# Mutating a minibinder against the Clp protease proteolytic subunit

The target is the ATP-dependent Clp protease proteolytic subunit from Mesangiospermae.

Target sequence: MPIGVPKVPFRSPGEEDAVWVDVYNRLYRERLLFLGQEVDSEISNQLVGLMVYLSIEDDTEDLYLFINSPGGWVIPGIAIYDTMQFVPPDVHTICMGLAASMGSFILVGGEITKRLAFPHAWRQ

Starting binder sequence: SPSDEEEEAIKAEYKDAMKIILKHLGRDHGYSKKKLEKAYEAFVEALEENPGEMFEILQAMILNLA

This is the structural model for those sequences.
């Protein structure tokens, strides 16, 4: 199920779900990816596919993976982790509230030194 | 409810995420440094006023800018 199309539009538990799907559709083209759920085969396949796709589109621009996850299934989580190591672009991981279990495993797989710094931080 | 220390840590994570997002959106849409600074300040102010709504505030800011 590709992230590039709207999933189910929205309305389920209110506007939050709809906005979250819309954010995915607007931001993956900016190389901003989101793991905002329990790790399962579906989200893992989507993220792996996007990382590979974006890396083929441009193997020099960084990728960003924002994580808010309690963890989940081990094999899907390892697939995400391994893909992050495999693709040529640097993959930055950023925790947004929760990164536990497989979520924390994926978090430490990113370029951890880059998650804290803006070399040209517009607030510095 | 989270402790004050936990809340501040979560706010810091959201602030860092917003900085990354604003940098990329600003680059792709050609937003001025001043526009990005105002957006960030508004985001931080909203987080301080509504700490229970951090995710909703992030979503709203992204949709307004993207």
């Amino acid at each position: 199920m590709p992230i590039g199309v709207p999933k189910v539009p929205f309305r389920s538990p209110g506007e939050e779900d709809a906005v979250w799907v819309d954010v995915y559709n607007r931001l993956y083209r900016e190389r901003l990816l989101f793991l905002g759920q329990e790790v399962d085969s579906e989200i893992s396949n989507q993220l792996v596919g996007l990382m590979v796709y974006l890396s083929i589109e441009d193997d020099t621009e960084d990728l960003y993976l924002f994580i808010n996850s309690p963890g989940g299934w081990v094999i899907p989580g390892i697939a995400i982790y391994d893909t992050m190591q495999f693709v040529p672009p640097d993959v930055h991981t950023i925790c947004m509230g929760l990164a536990a279990s497989m979520g924390s495993f994926i978090l430490v797989g990113g370029e951890i030194t880059k998650r804290l710094a803006f070399p040209h931080a517009w607030r510095q | 409810s989270p402790s004050d220390e936990e809340e501040e840590a979560i706010k810091a994570e959201y602030k860092d995420a917003m900085k990354i997002i604003l940098k990329h959106l600003g680059r792709d849409h050609g937003y001025s440094k001043k526009k990005l600074e105002k957006a960030y300040e508004a985001f931080v102010e909203a987080l301080e006023e509504n700490p229970g709504e951090m995710f909703e505030i992030l979503q709203a800011m992204i949709l307004n800018l993207a």

Every structure described here, and every rise, fall or lack of change in binding, is a computational estimate rather than a measurement.

## Y to I at position 40, I to Y at position 62

In the starting binder, Y40 rests against target W122 and I62 against target L27. What these mutations do is reduce predicted binding, so the start remains the incumbent. No reliable pose emerges. Tyrosine may be too bulky beside target L27, but either mutation could be responsible.

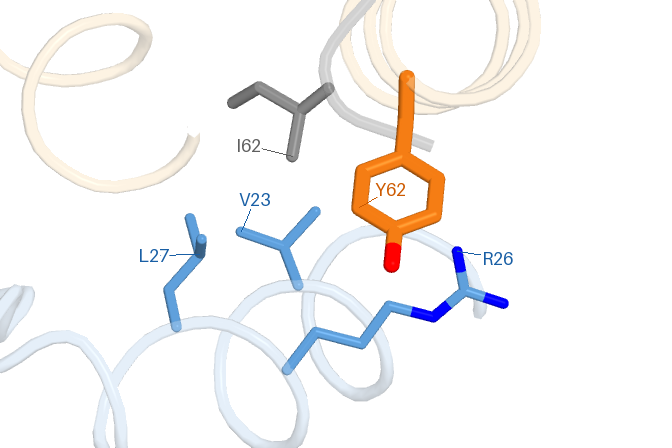
I to Y at position 62, overlaid on the incumbent's pose, with the old side chain gray, the new one orange and target V23, R26 and L27 blue. Dashes in these pictures mark polar contacts in a single prediction; the text follows the consensus of the predictions, so the two can differ.

## I to Q at position 20, R to K at position 27

Binder I20 sits among target Y64, F66, I94 and F118, while R27 forms a salt bridge with target E61. The variant gives a predicted affinity loss and is set aside. Its placement is uncertain, but a polar amide plausibly suits that hydrophobic patch poorly.

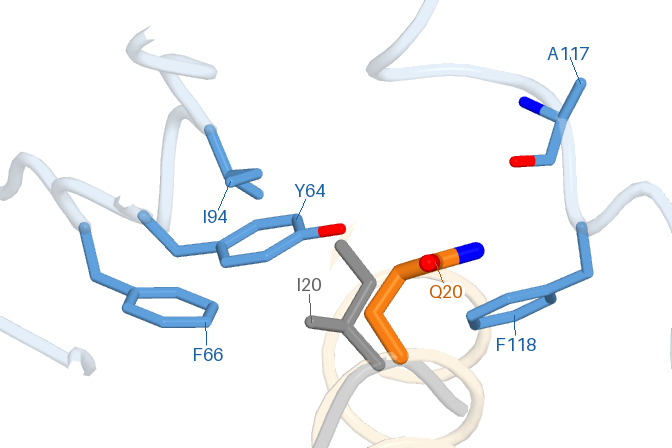
I to Q at position 20, overlaid on the incumbent's pose, with target Y64, F66, I94 and F118.

## D to R at position 16, I to L at position 20

Binder D16 only grazes target F118, at the edge of the patch that I20 occupies. Evaluated for its effect on predicted binding, the pair is judged unfavorable. The incumbent stays. Leucine's different branching may fit less well, though there is no dependable pose to check and arginine may contribute.

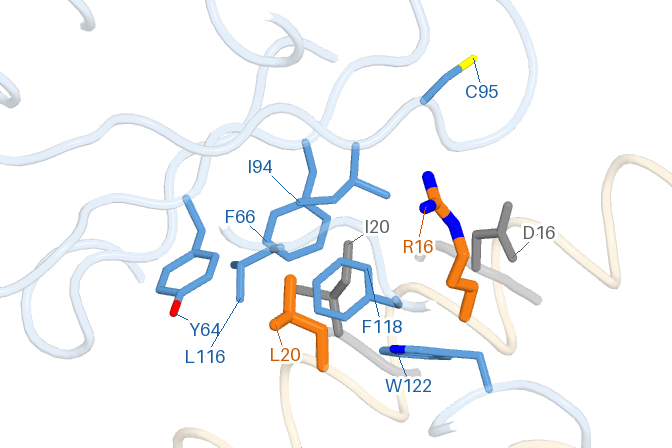
D to R at position 16 and I to L at position 20, with target Y64, F66, I94 and F118.

## F to Y at position 55, A to K at position 66

Binder F55 lies against target W20, and the terminal A66 brushes target R26. The net effect is a sharp drop in predicted binding, and neither mutation is kept. The complex cannot be modelled confidently. Burial of the new hydroxyl, or repulsion between lysine and target R26, could be the cause.

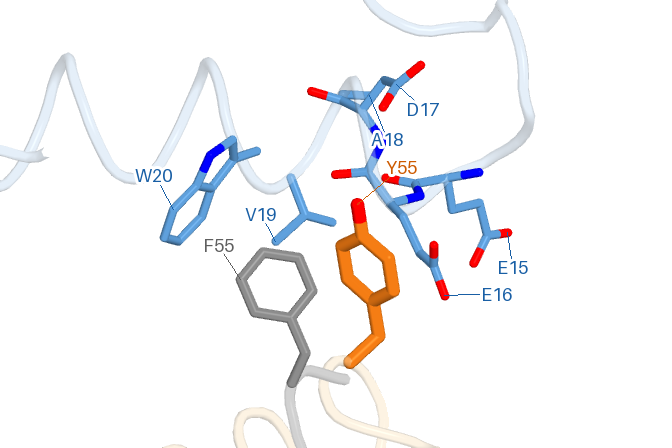
F to Y at position 55, overlaid on the incumbent's pose, with target residues E15 through W20.

## I to M at position 20

This mutation alone replaces the binder isoleucine that meets target Y64, F66, I94 and F118. The result is a predicted affinity loss, so I20 stays. No trustworthy pose is available, but the glutamine, leucine and methionine variants together suggest that this patch prefers isoleucine's shape, beyond mere hydrophobicity.

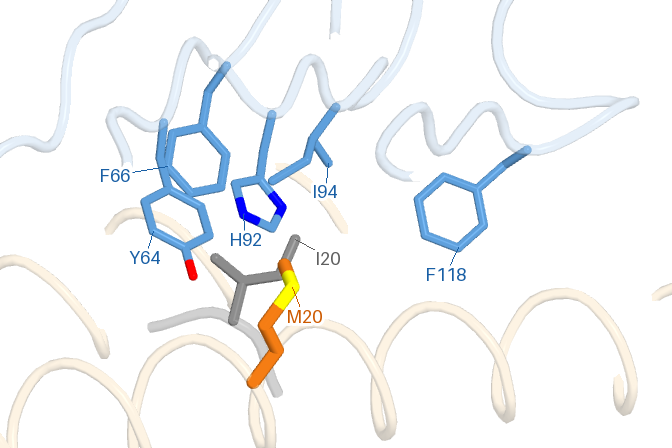
I to M at position 20, with target Y64, F66, I94 and F118.

## D to R at position 28, L to Y at position 63

Binder D28 lies against target E30, bringing like charges together. Binder L63 touches target R26 and hydrogen-bonds to it through the backbone. The call on predicted binding is favorable, and this variant becomes the incumbent.

Binder R28 forms a salt bridge with target E30 and a hydrogen bond to the backbone of target R29, although it also approaches the positive R31 there. Binder Y63 keeps the old contacts, adds packing with target D22 and V23, and hydrogen-bonds to D22. The pose shifts, bringing binder F55 to target F34 and parting binder I20 from target I94. Turning repulsion into attraction probably helps, but the two mutations' contributions cannot be separated.

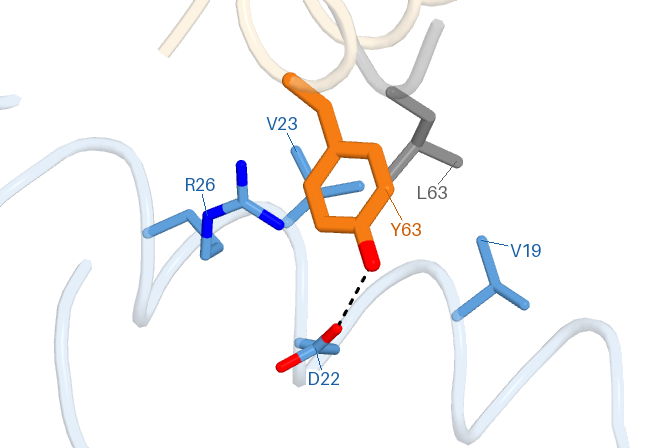
L to Y at position 63, with target V19, D22, V23 and R26.

## E to L at position 13

Binder E13 hydrogen-bonds to the backbone of target G97 and leans on target F118. What leucine does, basically, is weaken predicted binding, so E13 is retained. In a shifted pose, L13 scarcely reaches target C95 and G97. The likely cost is the hydrogen bond, which a hydrocarbon side chain cannot make.

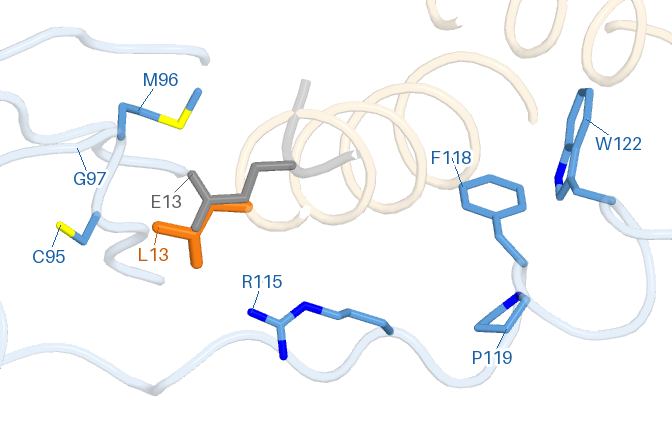
E to L at position 13, with target C95, G97 and F118.

## I to V at position 21, I to T at position 62

Binder I21 contacts target F66, and I62 contacts target L27. The variant shows a large predicted affinity gain and becomes the incumbent.

Both smaller residues keep their partners. Elsewhere, binder F55 gains target L35, G36 and F66, and binder R28 is no longer close to target R31, while binder E13 and H29 lose some packing. Trimming bulk may let the helices settle against the target's strands, though neither mutation can be credited alone.

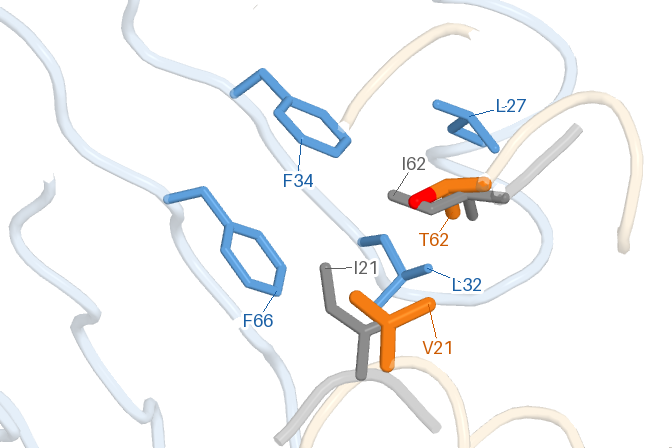
I to V at position 21 and I to T at position 62, with target L27, L32, F34 and F66.

## V to I at position 21, Q to V at position 59

Binder V21 touches target F66, and Q59 lies against target W20 and F34. For predicted binding, the verdict is neutral, and the incumbent stands.

Both new residues keep those partners, and V59 adds target Y24. As the pose moves, binder Y14 gains a hydrogen bond to the backbone of target M96, but binder F55 loses some packing and Y63 loses its bond to target D22. These changes may cancel. Tolerance of I21 hints that T62 matters more in the preceding variant.

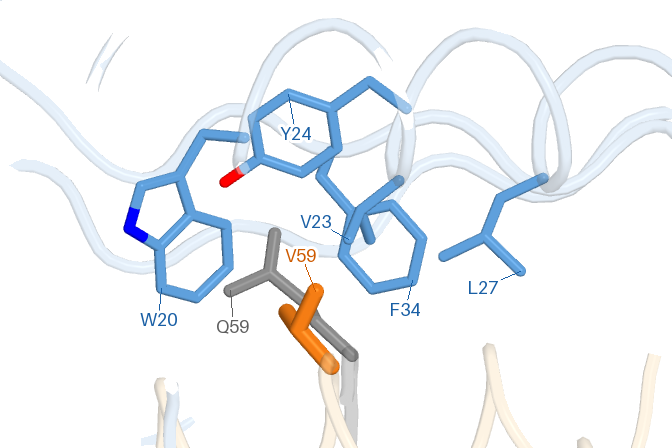
Q to V at position 59, with target W20, Y24 and F34.

## R to K at position 27

Binder R27 pairs with target E61 in a salt bridge. The mutation essentially leaves predicted binding as it was, and is not adopted. Lysine makes no lasting target contact, so the bridge seems to contribute little. This points toward Q20 as the liability in the earlier pair containing K27, although the background differs.

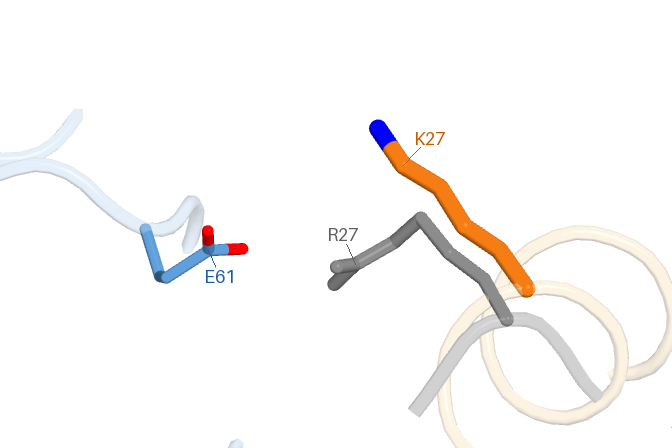
R to K at position 27, with target E61.

## I to V at position 10, E to K at position 56

Binder I10 rests on target G97, while E56 lightly touches target R11 and W20. The variant suffers a large predicted affinity loss and is discarded. The binder shifts, and neither new residue holds a stable contact. Valine may be too short to reach the target's loop, and lysine may be repelled by target R11.

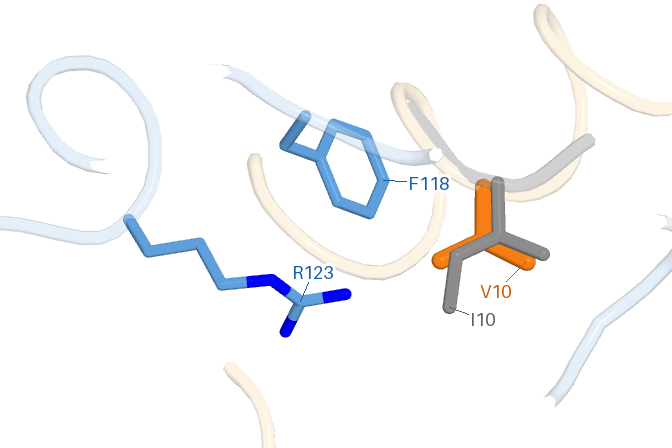
I to V at position 10, with the incumbent overlaid on the new pose beside target F118 and R123.

## Q to V at position 59, Y to L at position 63

Binder Q59 meets target W20 and F34, while Y63 hydrogen-bonds to target D22 and lies along target V23 and R26. The computed effect on binding is strongly unfavorable, so the incumbent stays.

Binder L63 keeps the packing but not the hydrogen bond, and V59 only skims target V23 and L27. Binder F55 loses target L35, G36 and F66 in an altered pose, suggesting that the damage spreads along the helix.

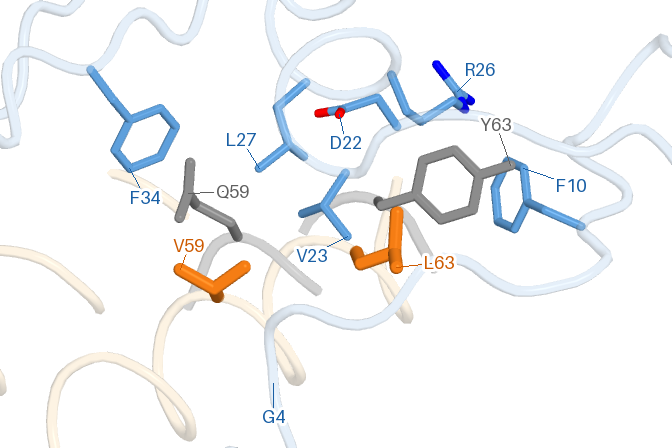
Q to V at position 59 and Y to L at position 63, with target D22, V23, R26, L27 and F34.

## Q to V at position 59, Y to A at position 63

The same binder residues change: Q59, beside target W20 and F34, and Y63, beside target D22, V23 and R26. What this pair does is leave predicted binding about level, and the incumbent is kept.

The pose again shifts. Binder A63 touches target V23 and L27 and makes a backbone hydrogen bond to target R26, while V59 engages target W20, Y24 and F34. Only position 63 distinguishes this variant from the previous one, so alanine outperforms leucine alongside V59. Perhaps alanine lets the helix sit closer, whereas leucine brings bulk without tyrosine's hydrogen bond.

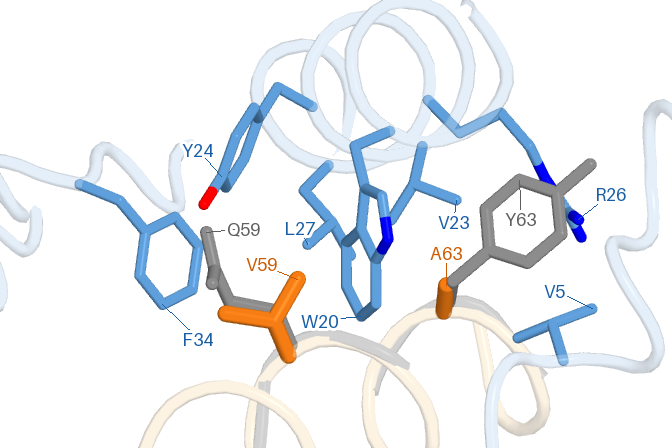
Q to V at position 59 and Y to A at position 63, with target W20, V23, Y24, R26, L27 and F34.

## A to R at position 60, Y to M at position 63

Binder A60 makes glancing contact with target V8, and Y63 engages target D22, V23 and R26. A large predicted affinity loss follows, and both mutations are dropped. No reliable pose explains it. Methionine may share leucine's drawback, or arginine may not fit where alanine does.

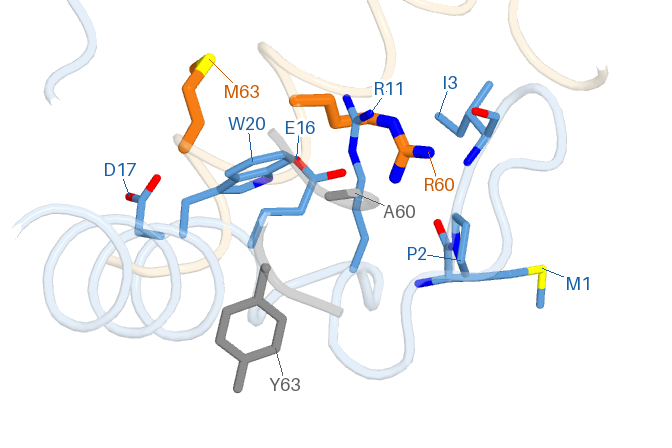
A to R at position 60 and Y to M at position 63, overlaid on the incumbent's pose, with target I3, R11, E16, D17 and W20.

## A to L at position 66

Binder A66 touches target E30 and makes a backbone hydrogen bond to target R26. Assessed for predicted binding, the mutation is favorable and joins the incumbent.

Binder L66 lies against both target residues, without that hydrogen bond. Binder H29 gains contact with target E30, and Q59 with target L27, while Y63 loses its bond to target D22. Leucine probably helps by covering the hydrocarbon stems of the two charged side chains.

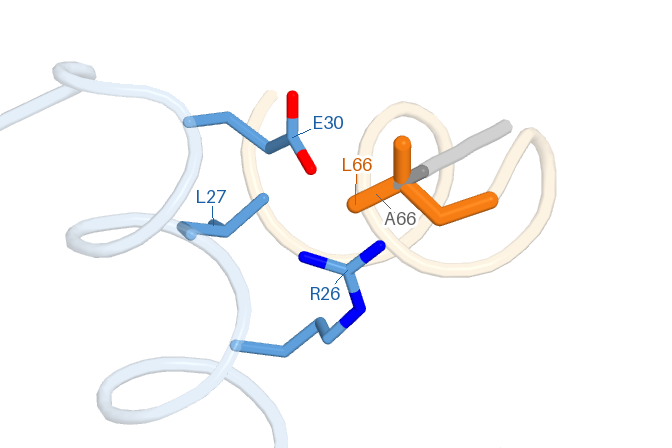
A to L at position 66, with target R26, L27 and E30.

## A to D at position 46, T to S at position 62

Binder A46 has no persistent target contact, and T62 sits against target L27. The variant is near parity in predicted affinity, so the incumbent stays. Binder D46 also lies off the interface, and S62 still meets target L27. Binder L58 gains target F66 as Q59 loses target L27. A small side chain appears sufficient at position 62.

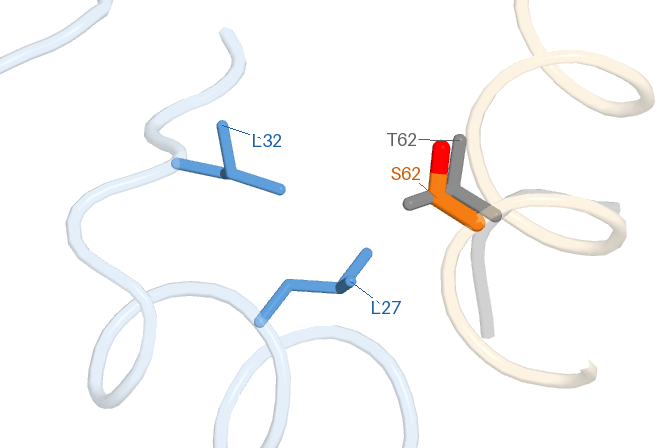
T to S at position 62, with target L27 and L32.

## The resulting design and the target's preferences

The best design carries I to V at position 21, D to R at position 28, I to T at position 62, L to Y at position 63 and A to L at position 66. Its predicted binding is far better than the start's, and its interface is modelled with confidence.

Final binder sequence: SPSDEEEEAIKAEYKDAMKIVLKHLGRRHGYSKKKLEKAYEAFVEALEENPGEMFEILQAMTYNLL

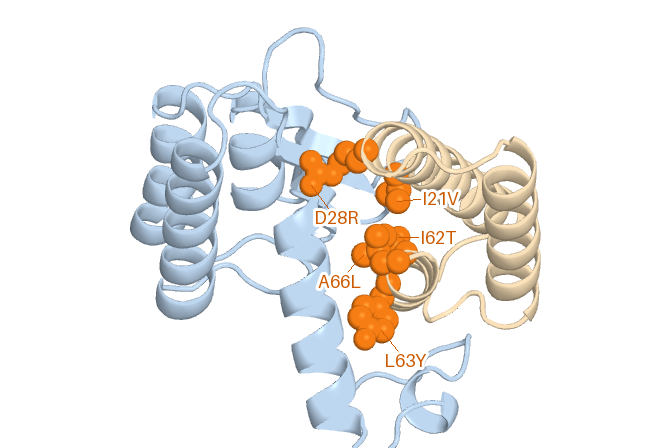
The final complex, with the target pale blue, the binder pale orange and side chains that differ from the start as orange spheres.

The predictions favor a closely fitted hydrophobic center built from the binder's first and third helices. Binder Y14, A17, I20, V21, F55 and L58 cover target F34, Y64, F66 and M96. Isoleucine is the preferred residue tried at position 20, and phenylalanine at 55 spreads broadly across the target's strands. Position 21 accepts valine or isoleucine, and the stronger variants have a small threonine or serine at 62.

Around that center, the predictions favor glutamate at 13 for the backbone of target G97, and leucine at 66 against target R26 and E30. Arginine at 28, opposite target E30, and tyrosine at 63 are favored as a pair. Alanine at 63 is tolerated alongside V59, and the salt bridge from position 27 appears dispensable.

The predictions argue against leucine at 13, methionine at 20 and leucine at 63 alongside V59. Less certainly, because each comes with a second mutation, they also disfavor a shorter side chain at 10, tyrosine at 55 or 62, methionine at 63, and positive charge at 16, 56, 60 or 66.